# A nanobody against a virulence factor domain-containing protein, step by step

Target, a virulence factor domain-containing protein or one domain of it: MAEVTVVFWRDIPAQVIVGKGRRGAKVQLTERFEQAIDRCAMKIGAKDADAYLAEWRKAPPYEAEGEQEDVARREAARLEAEYDTERLKALIASDGWAKA

Starting nanobody: QVQLVESGGALVQPGGSLRLSCAASGFGSKFSESRWYRQAPGKEREWVATIGGGGDFTAYEDSVKGRFTISRDDARNTVYLQMNSLKPEDTAVYYCAKVDIDLEELVLDISWGQGTQVTVSS

A model of the two together, with the target as the first chain:
Amino acid sequence: MAEVTVVFWRDIPAQVIVGKGRRGAKVQLTERFEQAIDRCAMKIGAKDADAYLAEWRKAPPYEAEGEQEDVARREAARLEAEYDTERLKALIASDGWAKA
Amino acid sequence: QVQLVESGGALVQPGGSLRLSCAASGFGSKFSESRWYRQAPGKEREWVATIGGGGDFTAYEDSVKGRFTISRDDARNTVYLQMNSLKPEDTAVYYCAKVDIDLEELVLDISWGQGTQVTVSS
């Protein structure tokens, strides 16, 4: 079993971390996620870096079966598929928040 | 650790132009932003411009919008501030900053340059 943590800015995912410490596997999502976060952060954090930082969070960890690197790639691929272009456009339109 | 060195500050006449450079060395994350700040004598350091880690986002303080352009050259690991139509009010020490986030610890790592003096005077 491997422990998975997804790092978000508001409700936009950015990175998958599997395992603990510096020896864990990490997969950063593709550039479209960074661009989506940048677009939303412009409104609050272009001027104020602390306001930008305050919106970064770790989701509650969960367990997945497999070796760390394989799990990291698999979970990143799942997030890439879940957050398609339309989903990211909706998140940008709602300032990085998913609907209630 | 990222280290930053600014250059290009000079004395210019009102209406003149300058290009500031900020050369970076060391390693940063893909989510790092680059920023320019300035500090006039007796005033607090104020934000001037930001270019985002994704490269498509730029933002400017209202008083410089349309006159200043932030850009970067990733091959040279350098960020620029093109300053046109300079005014005496633009006189300040200009600092570049690189704002990096450690996604494992969720903390900011902000690196500052030493500053370069820009003086706009007749």

The target site combined a helical face, a loop and several strands. The helices carried acidic Glu34 and Asp38 and hydrophobic Met42, Ala49 and Leu53. The Gly45–Lys47 loop offered backbone hydrogen bonds, and the strands supplied a hydrophobic patch around Trp56.

Numbering is sequential along each chain and follows no antibody scheme. All structures and effects on binding were computational judgments from a prediction model, not measurements. Each step was compared with the baseline, the best design up to that point.

## CDR3 and the hydrophobic surface

Step 1 made p.Leu103Tyr in CDR3, where the leucine had rested against target Val7, Gln15 and Trp56. Predicted affinity fell, and the baseline stayed. The model could not place this variant reliably, so no contacts explain the loss. A longer, rigid side chain with a polar tip may have fitted the patch poorly.

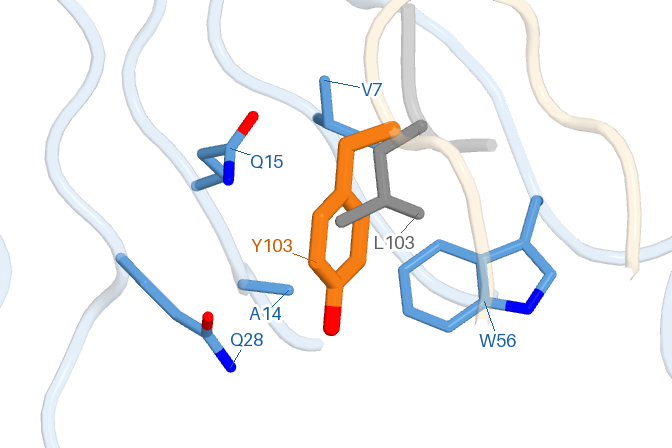
The p.Leu103Tyr site, with the old side chain in gray, the new one in orange, and target residues including Val7, Gln15 and Trp56 in blue. The close-ups each come from a single predicted structure, whose polar contacts are dashed; a bond that most other predictions lack is treated as absent in the text.

Step 2 combined p.Ile101Val and p.Leu108Gln, both in CDR3. Ile101 had touched target Leu53 and Trp56, and Leu108 had touched target Ala49 and Leu53. The pair was less likely to bind, by the model, and was dropped. No trustworthy pose emerged. Both mutations removed hydrophobic surface, but this step could not separate their effects.

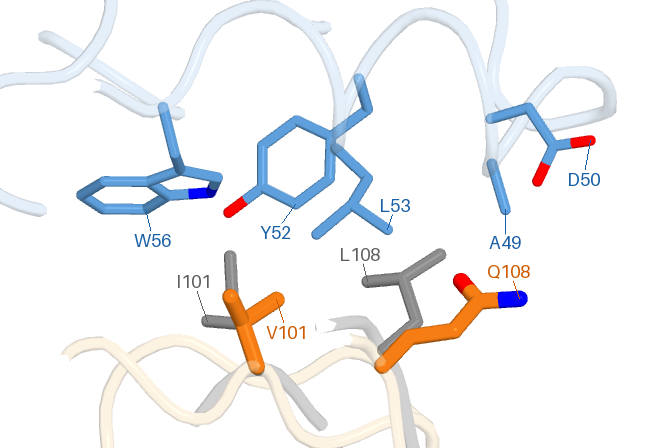
Mutations p.Ile101Val and p.Leu108Gln with target Ala49, Asp50, Tyr52, Leu53 and Trp56.

Step 3 made p.Leu108Gln alone, replacing the leucine beside target Ala49 and Leu53. Predicted affinity decreased, leaving the starting design as the baseline. The pose was again uncertain. In this background, a polar amide may have been a poor substitute for leucine's packing.

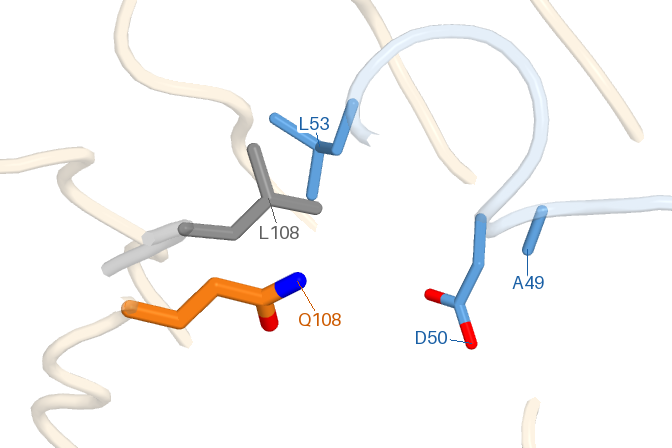
Mutation p.Leu108Gln beside target Ala49, Asp50 and Leu53.

## The helices and the loop between them

Step 4 paired p.Phe57Ala in CDR2 with p.Leu108Gln. Phe57 had lain against target Met42 and Ala46, and Leu108 against target Ala49 and Leu53. Predicted affinity rose sharply, and both mutations entered the baseline.

Ala57 sat against target Asp38, Arg39 and Met42, while Gln108 still touched target Leu53 and hydrogen-bonded to Asp50. Binder Thr50 gained packing with target Met42 and Ala46, and binder Glu33 with target Tyr52. Only p.Phe57Ala distinguished this design from step 3, so it accounted for the reversal, perhaps because removing the ring let CDR2 settle against the helix. Whether Gln108 helped in this setting was untested.

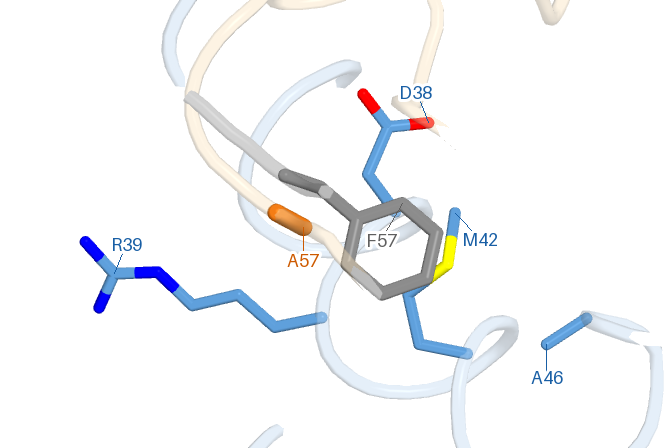
Mutation p.Phe57Ala with target Asp38, Arg39, Met42 and Ala46.

Step 5 introduced p.Arg35Ile in CDR1. The arginine had hydrogen-bonded to the backbone of target Gly45, Ala46 and Lys47 and touched Ala49. The modelled interface deteriorated, and Arg35 was kept.

Ile35 made no lasting contact with the target. Among other shifts, binder Trp47 lost its hydrogen bond to the target Ala46 backbone. Arginine can donate hydrogen bonds to several carbonyls at once, so it probably anchored this loop in a way that a short hydrocarbon could not.

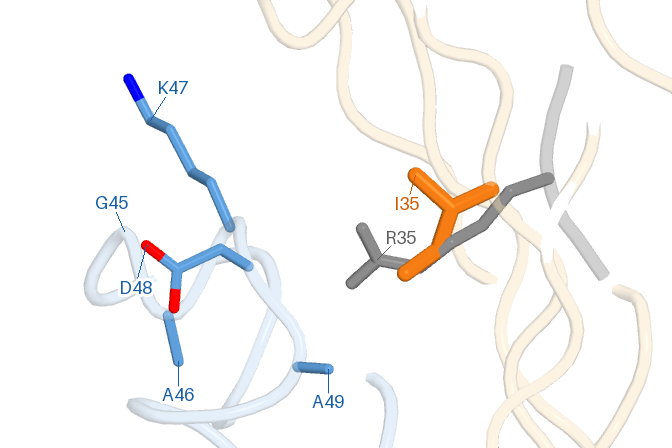
Mutation p.Arg35Ile beside target residues Gly45 through Ala49.

Step 6 made p.Gly53Ser in CDR2, where the glycine backbone had hydrogen-bonded to target Asp38. Predicted affinity was about the same, and the baseline stood. Serine kept that bond and added side-chain bonds to target Glu34 and Asp38, while binder Asp56 lost its salt bridge to target Arg39. New polar contacts often gain little because they replace bonds to water, which may have applied here.

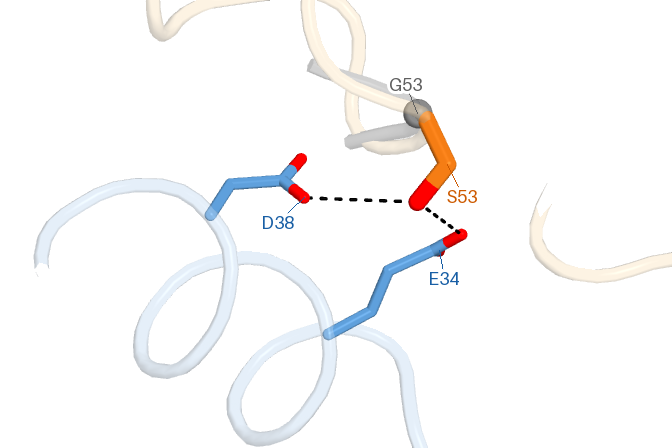
Mutation p.Gly53Ser with target Glu34 and Asp38.

Step 7 tried p.Ile101Val alone, shortening a CDR3 side chain that touched target Tyr52, Leu53 and Trp56. The modelled interface held steady, and Ile101 stayed. Valine reached the same residues, suggesting that isoleucine's extra carbon contributed little.

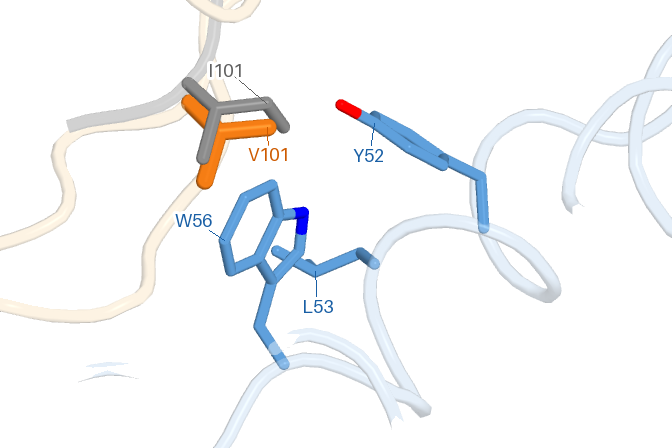
Mutation p.Ile101Val against target Tyr52, Leu53 and Trp56.

Step 8 made p.Ala57Arg, replacing the CDR2 alanine next to target Asp38, Arg39 and Met42. The variant was far less likely to bind, by the model, and was discarded.

Arg57 formed a salt bridge with target Asp38 and touched Met42, Lys47 and Tyr52. However, binder Arg35 lost its bonds to the target Gly45 and Ala46 backbone, and binder Glu33 left target Tyr52. As with phenylalanine, bulk at position 57 seemed to disturb how neighbouring residues sat, and a complementary charge did not compensate.

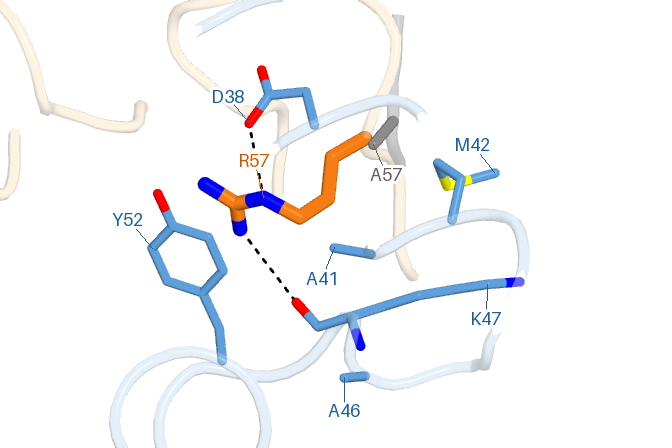
Mutation p.Ala57Arg, with the old binder laid onto the new pose, near target Asp38, Met42, Lys47 and Tyr52.

## CDR1, CDR2 and the acidic helix

Step 9 introduced p.Glu33Gln in CDR1, where the glutamate had touched target Tyr52. Predicted affinity increased, and Gln33 joined the baseline.

Glutamine kept the Tyr52 contact. Nearby, binder Phe31 gained backbone hydrogen bonds to target Glu34 and Tyr52 and packing with Ile37, although the bridge from binder Asp56 to target Arg39 disappeared. In the starting design, Glu33 had lain close to target Asp38. Removing its negative charge while keeping its shape probably eased repulsion and let CDR1 fit more closely.

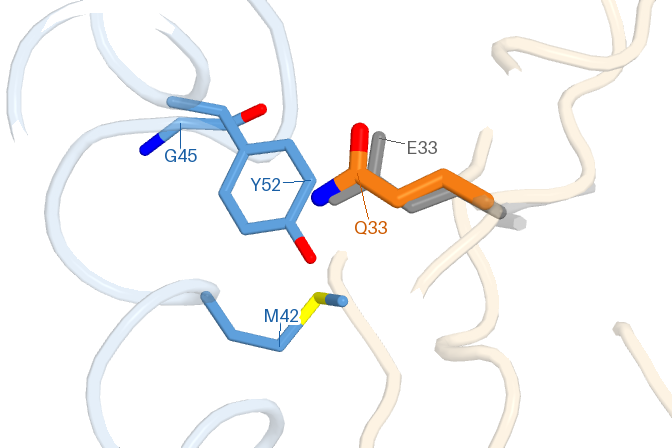
Mutation p.Glu33Gln with target Met42, Gly45 and Tyr52.

Step 10 combined p.Phe31Leu in CDR1 with p.Ala57Val in CDR2. Phe31 had contacted target Ala14, Gln28, Glu34, Ile37 and Trp56, and Ala57 had contacted target Asp38 and Met42. Predicted affinity fell, so neither was carried forward.

Leu31 no longer reached target Ala14 or Ile37 and lost the backbone bonds to Glu34 and Tyr52. Val57 kept alanine's contacts and added target Arg39. Loss of the aromatic ring was a plausible cause, but so was extra bulk at position 57.

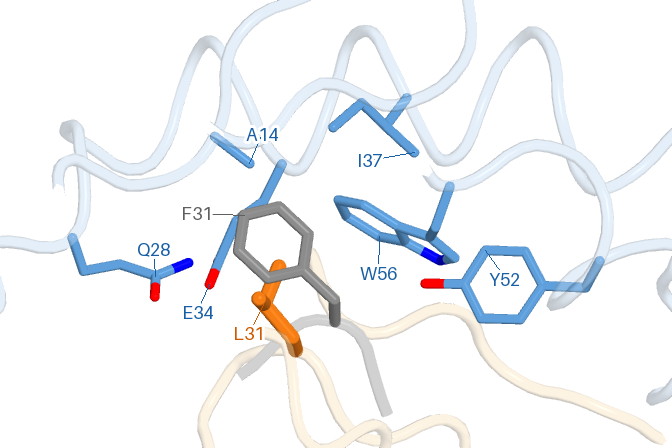
Mutation p.Phe31Leu among target Ala14, Gln28, Glu34, Ile37, Tyr52 and Trp56.

Step 11 repeated p.Gly53Ser on the Gln33 baseline, where the glycine backbone still bonded to target Asp38. The design was about as likely to bind, by the model, and glycine remained. Serine preserved that bond and added one to target Glu34, which binder Lys30 now also leaned against. In both backgrounds, the hydroxyl found partners without an evident benefit.

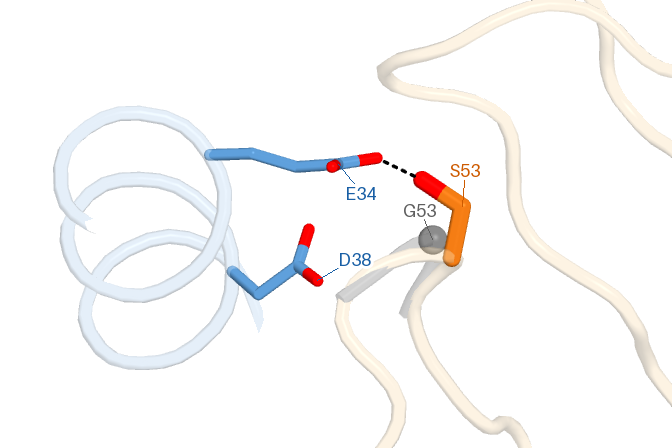
Mutation p.Gly53Ser facing target Glu34 and Asp38.

## Around target Ala49, Tyr52 and Leu53

Step 12 joined p.Ala59Ile in CDR2 to p.Gln108Tyr in CDR3. Ala59 had touched target Met42, while Gln108 had touched target Ala49 and Leu53 and hydrogen-bonded to Asp50. The modelled interface deteriorated, and the pair was dropped.

Both new residues kept those contacts, and Tyr108 also lay against Asp50. The losses were at the target loop: binder Arg35 gave up its bond to Gly45, and binder Trp47 lost its bond and packing with Ala46. One or both larger side chains may have shifted the nanobody away from that loop.

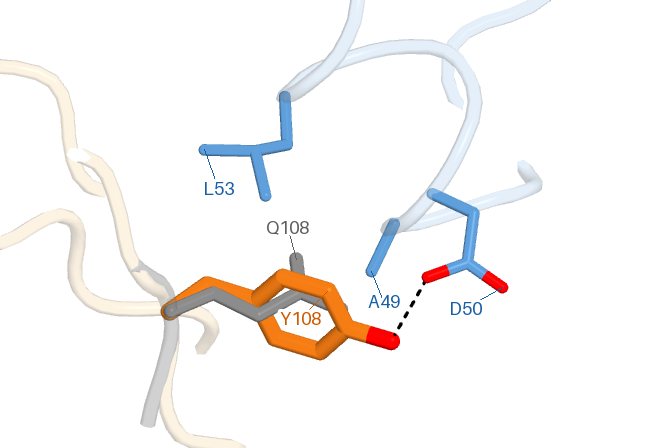
Mutation p.Gln108Tyr with target Ala49, Asp50 and Leu53.

Step 13 made p.Val99Leu in CDR3, where valine had touched target Ala49. Predicted affinity hardly moved, and Val99 stayed. Leucine reached target Tyr52 as well as Ala49, so the position appeared to have spare room but little to gain from filling it.

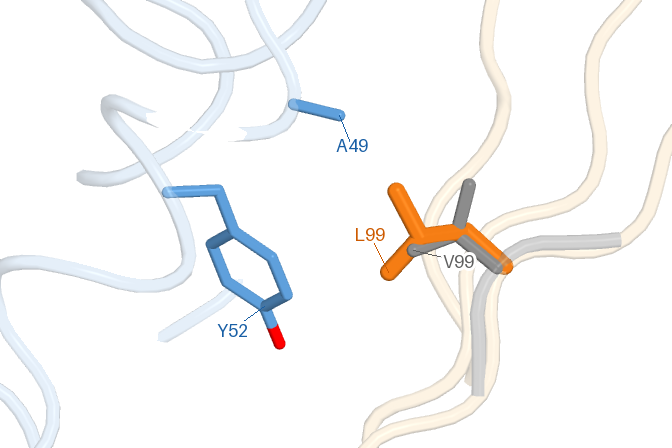
Mutation p.Val99Leu beside target Ala49 and Tyr52.

Step 14 repeated p.Ile101Val, with the isoleucine still against target Tyr52, Leu53 and Trp56. Predicted affinity was essentially unchanged, and the baseline was retained. Valine kept these contacts, while binder Glu104 lost its packing with target Ile17 and its bond to the Gly21 backbone. Those Glu104 contacts apparently mattered little.

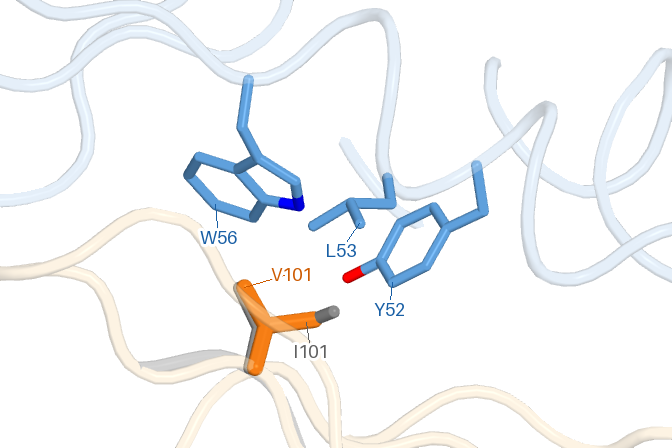
Mutation p.Ile101Val with target Tyr52, Leu53 and Trp56.

## The target's loops

Step 15 introduced p.Glu104His in CDR3. The glutamate had touched target Ile17 and Gly21, bonded to the Gly21 backbone and formed a salt bridge with Lys26. Its own backbone had bonded to target Lys58. The modelled interface was neither clearly better nor worse, and Glu104 stayed. Histidine kept everything except the salt bridge, suggesting that this charge pair was dispensable.

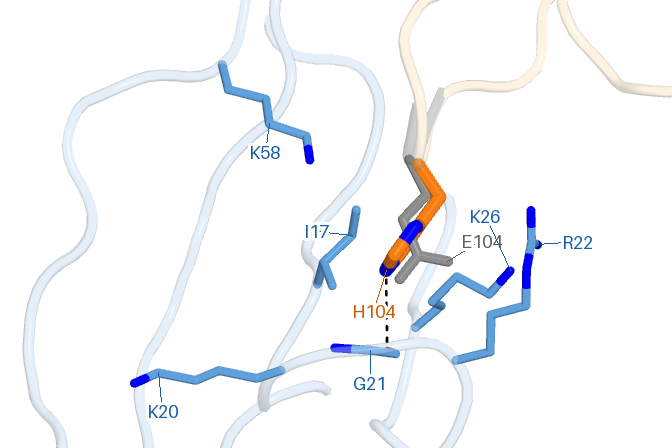
Mutation p.Glu104His near target Ile17, Gly21, Lys26 and Lys58.

Step 16 combined p.Arg35Trp in CDR1 with p.Val107Phe in CDR3. Arg35 had bonded to the target Gly45–Lys47 backbone and touched Ala49, whereas Val107 had only grazed target Leu53. Predicted affinity decreased steeply, and neither mutation was kept.

Trp35 lay against target Ala49 and Tyr52 without bonding to the loop, and Phe107 found no stable partner. Binder Trp47 and Thr50 lost contacts with target Ala46. Gains elsewhere, including a bond from binder Tyr37 to the target Ala49 backbone, did not compensate. Step 5 made the loss of arginine a likely contributor, although the share due to Phe107 was unknown.

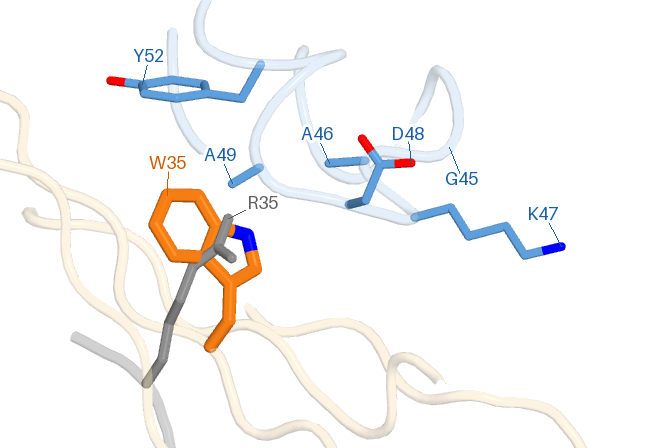
Mutation p.Arg35Trp with target Gly45 through Ala49 and Tyr52.

## The whole interface

The best design was the one from step 9, carrying p.Glu33Gln, p.Phe57Ala and p.Leu108Gln. By the model, it was far more likely to bind than the starting nanobody, and its interface was predicted with confidence.

Final nanobody: QVQLVESGGALVQPGGSLRLSCAASGFGSKFSQSRWYRQAPGKEREWVATIGGGGDATAYEDSVKGRFTISRDDARNTVYLQMNSLKPEDTAVYYCAKVDIDLEELVQDISWGQGTQVTVSS

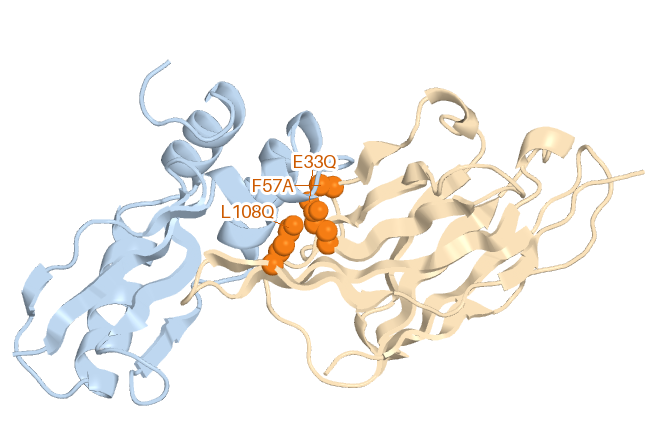
The final complex, with the target in pale blue, the binder in pale orange and the side chains that differ from the start as orange spheres.

The predictions favored a binder that held the target's Gly45–Lys47 backbone through Arg35, supported by Trp47 and Thr50. Near the acidic helix, they favored a small residue at binder position 57 and neutral glutamine over glutamate at 33. Binder Phe31, Ile101, Leu103 and Leu106 covered the patch around target Trp56 with hydrophobic side chains. Valine served about as well at 101, and Leu106 was never varied. Binder Gln108 combined packing with a bond to target Asp50, but appeared in a favored design only alongside Ala57.

The predictions argued against hydrophobic replacements for Arg35, phenylalanine or arginine at 57, and tyrosine at 103. Leucine at 31 and larger residues at 59 and 108 were also suspect, although that evidence came from paired mutations. Positions 53, 99 and 104 tolerated the changes tried without benefit. Overall, the predictions favored keeping the nanobody seated against the target's loop and helices over adding local contacts.